Researcher: The target is the NIF system FeS cluster assembly NifU N-terminal domain-containing protein from Candidatus Pelagibacteraceae.

Target sequence: MNEKKIIQIASNTNYFGLKGSLPLKAKVKNKICGDEIEIETNKDLTEIRFETHSCIFTQASAAILSKNINIIRKYEITKILQIIKKKLEGEKVELPFKIKDLEFLIHKDHKTRKECIALPFNAVIRAIDD

Starting minibinder: SEADAILRMVREEGGATEDEYREAEPIVRRLHRLGADHLIRVLGSIMRWLIREDPENAVPIFIESAKMVLPQALQ

Here is the predicted structure of the unmutated complex.
């Protein structure tokens, strides 16, 4: 079982908790299971904070995105999410950066968790498009 | 409280043994005393997932996760 590594990633709580101090906000819902995530961020994507009561794949994805936003923000978030979904389906595509915990999370063995993994990215996309 | 809710889940839904509960309870209550209920909520999400996906190991893994989370709250 690869659950231990996902749990370890999800247990990183440094960016958990909304402080109300960032101007862009979004709340999005997983259309399959109804899990939600709320995020706050800024236009330059220099900081993300999140709050969620969801499966560990959503929590791990949110933790990774928040921790690594300074790398990820250099690229169009929508296109990064497309690559993530393709990798989960088993396609041989590569991200334009290397983030070890993200590569572990988006492994094809976690294909059934695609919507959970996507949820924090959808939240950021919504927050910046609004 | 968030601590009471998660401990009830660990005992009742997770099936924690008495020894497992005695190991888990002080960690969760310490997180509560530190004002870290948000971390307790993370642990609750982990526990709910484990009950569904790996019920035989849910409580042992929860305890390991709680031990991992506690140092983050002390920073």
């Amino acid at each position: 079982m690869n659950e231990k590594k996902i749990i370890q990633i999800a247990s990183n709580t440094n960016y958990f908790g909304l402080k109300g101090s960032l101007p862009l906000k979004a709340k999005v819902k997983n259309k399959i299971c109804g899990d939600e995530i709320e995020i706050e961020t800024n236009k330059d994507l220099t900081e993300i904070r999140f709050e969620t009561h969801s499966c560990i794949f959503t929590q791990a994805s949110a933790a990774i995105l928040s921790k690594n936003i300074n790398i990820i923000r250099k690229y169009e978030i929508t296109k990064i999410l497309q690559i993530i979904k393709k990798k989960l389906e088993g396609e041989k595509v590569e991200l334009p950066f290397k983030i070890k915990d993200l590569e572990f999370l988006i492994h094809k063995d976690h294909k059934t968790r695609k919507e959970c993994i996507a949820l924090p990215f959808n939240a950021v996309i919504r927050a910046i498009d609004d | 409280s968030e601590a009471d809710a998660i401990l009830r889940m660990v005992r009742e839904e997770g099936g924690a043994t008495e020894d497992e509960y005695r190991e888990a309870e002080p960690i969760v209550r310490r997180l509560h005393r530190l004002g870290a209920d948000h971390l307790i909520r993370v642990l609750g999400s982990i526990m709910r997932w484990l009950i569904r996906e790996d019920p035989e190991n849910a409580v042992p893994i929860f305890i390991e996760s709680a031990k991992m989370v506690l140092p983050q709250a002390l920073q």

Modeller: Every structure here, and the effect of every swap, comes from computer prediction rather than measurement.

Researcher: The first round changes binder Leu39 to Ile, in helix 3. What happens?

Modeller: Predicted affinity is essentially unchanged, so the starting sequence remains the working design. Neither version has a reliable placement on the target, which leaves no contacts to compare.

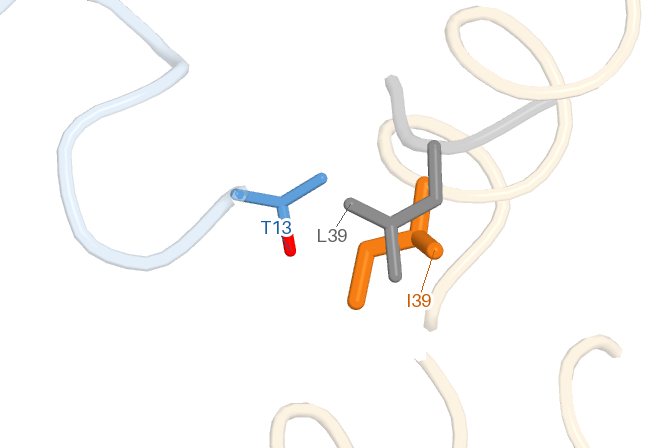
Binder Leu39 to Ile near target Thr13, with the old side chain gray, the new one orange and target residues blue. Dashes in these pictures mark polar contacts in a single prediction; the text counts only contacts that most of the models share.

Researcher: And Ile46 to Val, in the same helix?

Modeller: The calculation has no preference, and Ile46 stays. With or without the extra carbon, the binder's position remains uncertain.

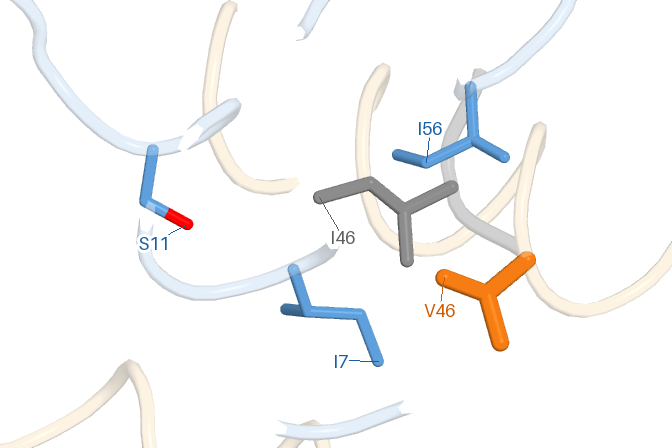
Binder Ile46 to Val, with target Ile7, Ser11 and Ile56.

Researcher: What about His38 to Ala, also in helix 3?

Modeller: That swap is strongly favored by the calculation and enters the working design. The binder now takes a defined position, with Ala38 against target Thr13 and Phe16. A methyl group probably fits where the larger, more polar histidine ring cannot.

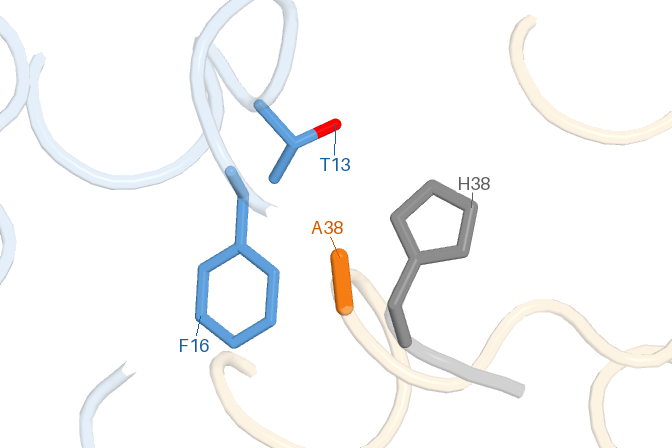
Binder His38 to Ala, with target Thr13 and Phe16.

Researcher: With Ala38 in place, how does Asp54 to Val fare, in a binder loop?

Modeller: It is expected to reduce affinity, so Asp54 stays. The aspartate lies against target Glu3, whereas valine only grazes it, and binder Met68 gains contact with target Ile7. Removing a close pairing of negative charges would seem helpful, so the contacts don't explain this result.

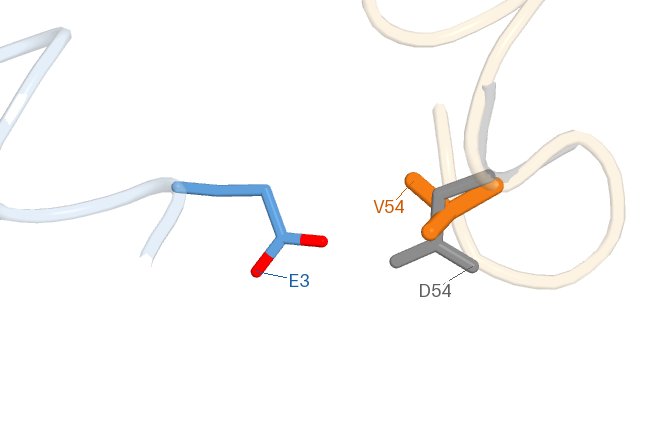
Binder Asp54 to Val, beside target Glu3.

Researcher: Next is Gln72 to Leu, in the binder's helix 4.

Modeller: The calculation disfavors it, and glutamine is kept. Either side chain only brushes target Ser11, while binder Met68 gains packing against target Ile7 and Gln8. No clear cause emerges, although leucine may be poorly suited to a spot offering so little burial.

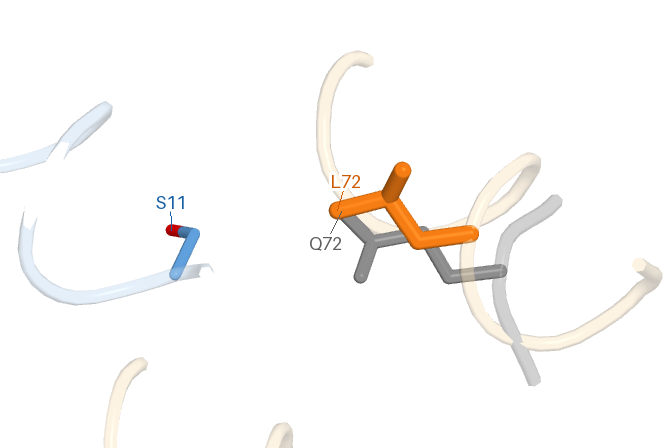
Binder Gln72 to Leu, beside target Ser11.

Researcher: What does Glu2 to Gln do, over in binder helix 1?

Modeller: Lower affinity is expected, so it is dropped. Glu2 makes marginal contact with target His53, and Gln2 has no consistent partner. Elsewhere, binder Arg41 loses hydrogen bonds to target His53 and the Thr52 backbone. Binder Val42 trades target Ala10 for Thr13 and Phe16, and binder Trp49 meets target Cys55. The cost may therefore be indirect.

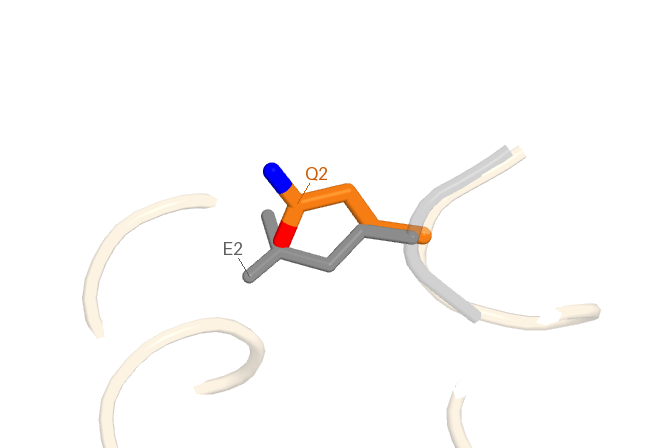
Binder Glu2 to Gln, with the old binder overlaid on the new pose and no target residue near enough to draw.

Researcher: And the same substitution in helix 3, Glu53 to Gln?

Modeller: This one is strongly disfavored by the calculation, and Glu53 stays. Its salt bridge with target Arg113 becomes a hydrogen bond from the neutral amide, which suggests that the charge matters. Contacts also rearrange at binder Arg41, Val42 and Ser45, and that may contribute.

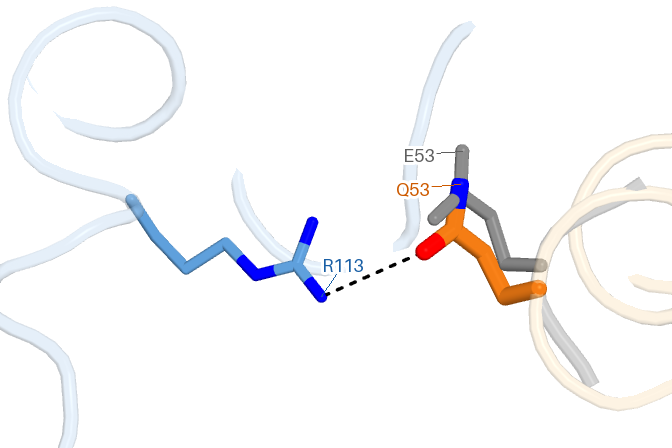
Binder Glu53 to Gln near target Arg113, with the old binder overlaid on the new pose.

Researcher: The next round changes binder Ala38 to Glu.

Modeller: A large drop in affinity is expected, so alanine remains. Where Ala38 rests against target Thr13 and Phe16, the glutamate variant has no dependable placement at all. Histidine gives the same uncertainty, so this position seems to suit something small and nonpolar.

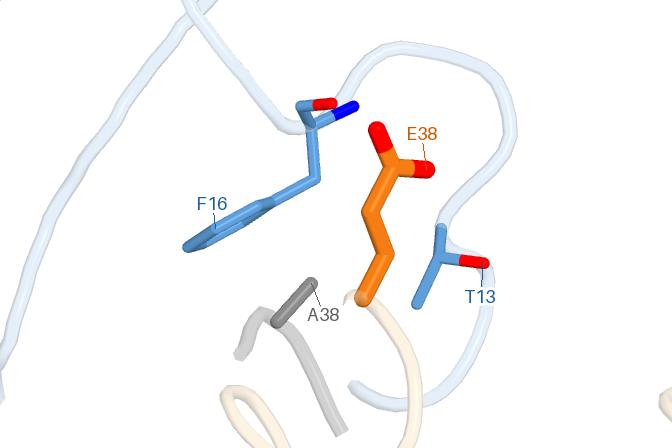
Binder Ala38 to Glu, with target Thr13 and Phe16.

Researcher: What about Val42 to Ala, one turn along that helix?

Modeller: It is expected to enhance affinity greatly, and joins Ala38 in the working design. Val42 touches target Ala10. With alanine the binder shifts, so that Ala42 lies against target Phe16 and its backbone hydrogen-bonds to target Gln59. Binder Arg41 leaves target Phe16 and forms a salt bridge with target Glu51, while binder Ser45 packs against target His53 and bonds to its backbone. Ala38 gives up its contacts with target Thr13 and Phe16. The smaller side chain plausibly lets the helix settle where its polar groups pair more effectively.

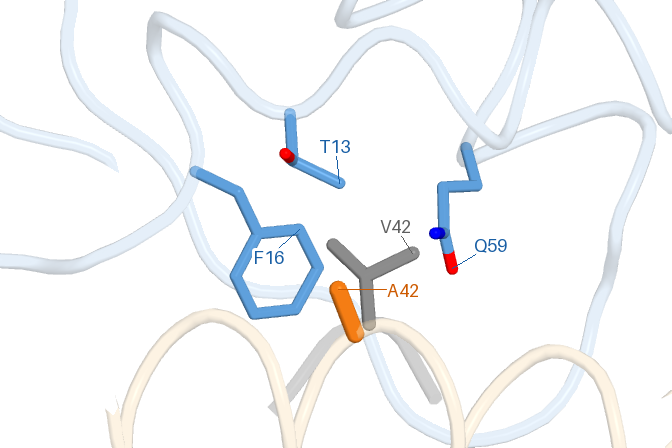
Binder Val42 to Ala near target Thr13, Phe16 and Gln59, with the old binder overlaid on the new pose.

Researcher: How does Met68 to Gln, in binder helix 4, compare with that design?

Modeller: It is disfavored by the calculation and set aside. Both residues lie against target Gln8 and Ser11, and glutamine adds a hydrogen bond to the Gln8 backbone. However, packing shifts around binder Ile46 and Leu50, and binder Ser45 and Arg48 lose bonds to the target's His53 backbone. The new bond may not repay those losses and the cost of stripping water from an amide.

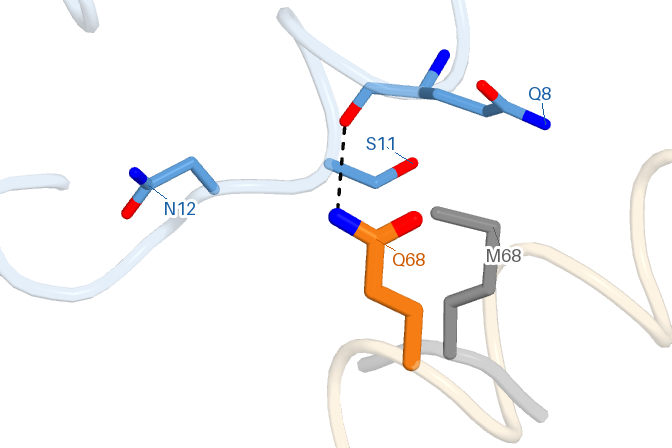
Binder Met68 to Gln, with target Gln8, Ser11 and Asn12.

Researcher: Back in helix 3, what comes of Ile46 to Pro?

Modeller: Predicted affinity falls sharply, so isoleucine is retained. Ile46 contacts target Ala10 and Ile56, and proline contacts target Ile56 and Gln59. Binder Ser45 and Arg48 again lose their bonds to the target's His53 backbone. Proline lacks the backbone NH that a helix relies on, so it probably distorts this stretch.

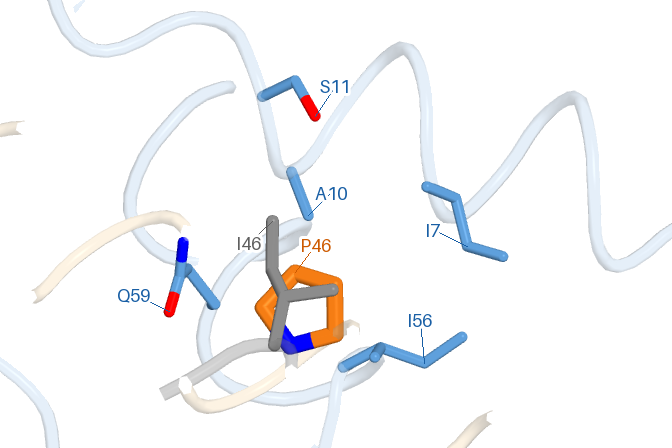
Binder Ile46 to Pro, with target Ile7, Ala10, Ser11, Ile56 and Gln59.

Researcher: And Leu50 to Lys, a turn further on?

Modeller: The calculation strongly disfavors it, and Leu50 stays. Leucine only just reaches target Ile7, yet with lysine the binder can no longer be placed reliably. So light a contact hardly explains that, though a charge may be unwelcome beside this nonpolar surface.

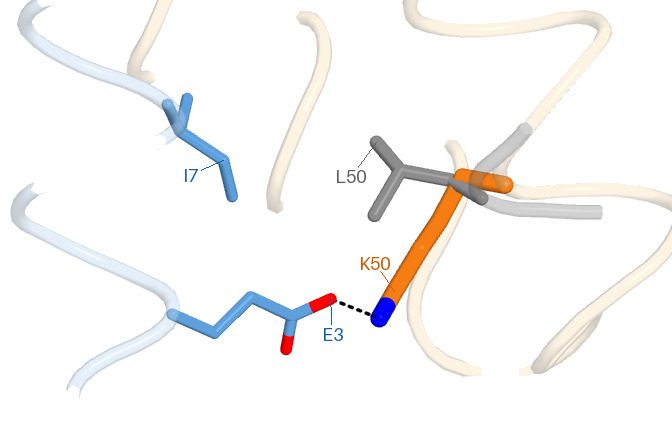
Binder Leu50 to Lys, with target Glu3 and Ile7.

Researcher: What about Ser45 to Asn, in the same helix?

Modeller: That is expected to enhance affinity and is carried forward. Serine hydrogen-bonds to target Gln59 and the backbones of His53 and Ser54. Asparagine keeps the Gln59 and Ser54 bonds and the packing against His53, but exchanges the His53 bond for bonds to the backbone and side chain of target Thr52. Its longer amide seems to reach more of this polar strand. Elsewhere, binder Leu50 gains packing with target Ile7, and binder Asp54 and Ile61 with target Met1, while binder Ile46 and Arg48 lose some contacts.

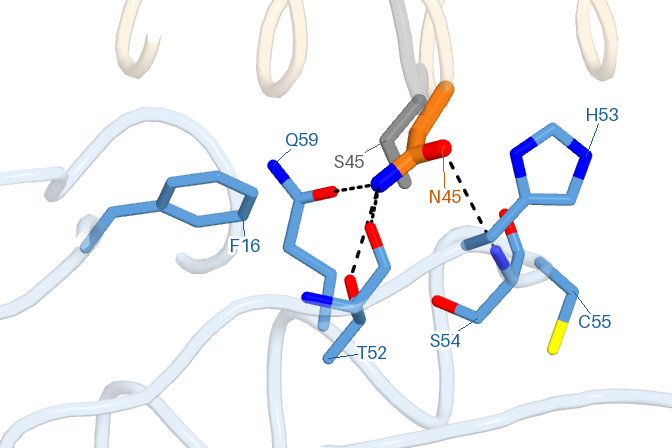
Binder Ser45 to Asn, with target Phe16, Thr52, His53, Ser54, Cys55 and Gln59.

Researcher: Next comes Val69 to Lys, in binder helix 4.

Modeller: Much weaker binding is predicted, so valine remains. Val69 sits against target Ser11 and Thr13. Lysine keeps Ser11 and bonds to its backbone, but loses Thr13. Binder Leu39 also loses that threonine, and binder Asn45 loses contacts with target His53 and Ser54. A long, charged side chain apparently disturbs how both helices sit.

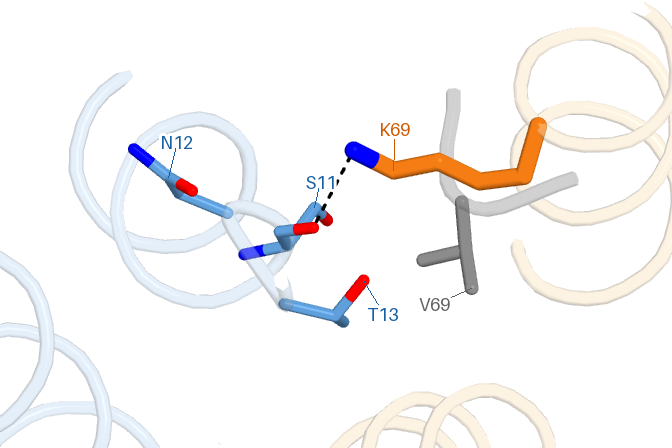
Binder Val69 to Lys, with target Ser11, Asn12 and Thr13.

Researcher: How does binder Ala42 to Lys fare?

Modeller: It is heavily disfavored by the calculation, and Ala42 stays. Lysine still contacts target Phe16 and Gln59, and adds target Thr13 and a bond to the Ala10 backbone. But binder Arg41 loses its salt bridge with target Glu51, and binder Asn45 loses bonds to target Thr52 and Ser54. Taken with the valine result, this suggests that bulk here costs the neighbors their interactions.

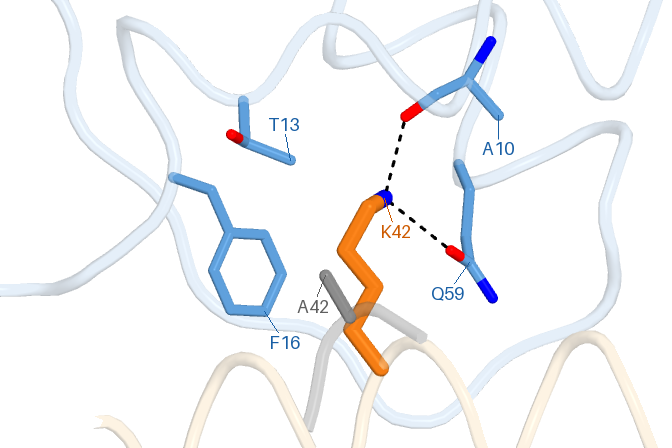
Binder Ala42 to Lys, with target Ala10, Thr13, Phe16 and Gln59.

Researcher: And binder Leu39 to Gln?

Modeller: Expected affinity is about level, leaving the working design as it is. Leucine rests against target Thr13, while glutamine only skims Thr13 and Phe16. Binder Ala38 regains target Phe16, perhaps offsetting some packing lost by binder Asn45 and Gln72.

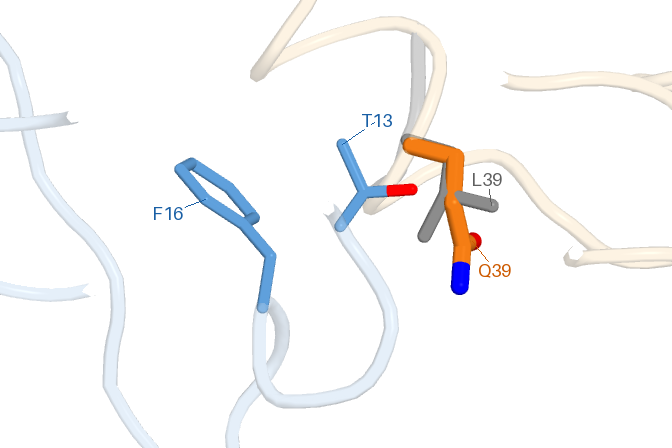
Binder Leu39 to Gln, with target Thr13 and Phe16.

Researcher: What of Asp54 to Asn, in the binder loop?

Modeller: The calculation is indifferent, so Asp54 is kept. Aspartate now lies against target Met1, whereas asparagine hydrogen-bonds to target Glu3. One contact seems to be worth about as much as the other.

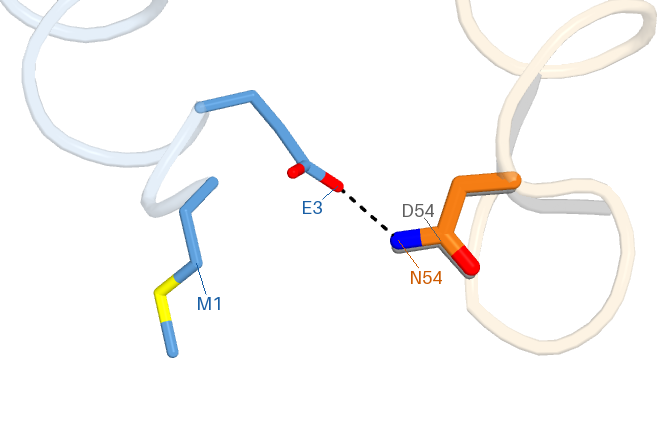
Binder Asp54 to Asn, with target Met1 and Glu3.

Researcher: Which design ranks best overall?

Modeller: The one combining His38 to Ala, Val42 to Ala and Ser45 to Asn. The calculation favors it strongly over the start, and its interface is confidently predicted.

Final sequence: SEADAILRMVREEGGATEDEYREAEPIVRRLHRLGADALIRALGNIMRWLIREDPENAVPIFIESAKMVLPQALQ

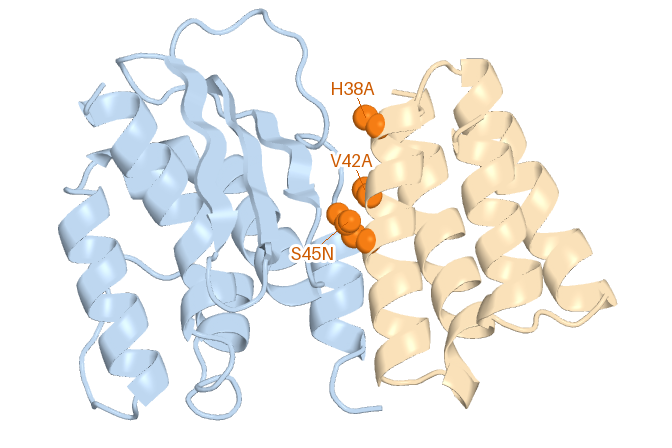
The final complex, with the target pale blue, the binder pale orange and the changed side chains Ala38, Ala42 and Asn45 as orange spheres.

Researcher: So what does this target want from a binder?

Modeller: The predictions favor alanine at binder positions 38 and 42, where helix 3 passes target Thr13 and Phe16, and asparagine at 45 to bond with target Thr52, Ser54 and Gln59. Nearby, binder Arg41 pairs with target Glu51, and the nonpolar binder residues Ile46, Trp49, Leu50 and Ile61 gather around target Ile7.

On helix 4, the predictions favor nonpolar Met68 and Val69 against target Ser11, and polar Gln72, which ends up bonding to the target backbone at Ser11, Thr13 and Asn14. Binder Glu64 pairs with target Lys4 and binder Ser65 bonds to target Ser11, though no swap tests those, or binder positions 41, 49 and 61.

The calculation also prefers glutamate to glutamine at binder positions 2 and 53, although neither is among the final contacts, and it tolerates glutamine at 39 and asparagine at 54. It argues against larger side chains at 38 or 42, proline at 46, lysine at 50 or 69, glutamine at 68, and nonpolar replacements at 54 or 72.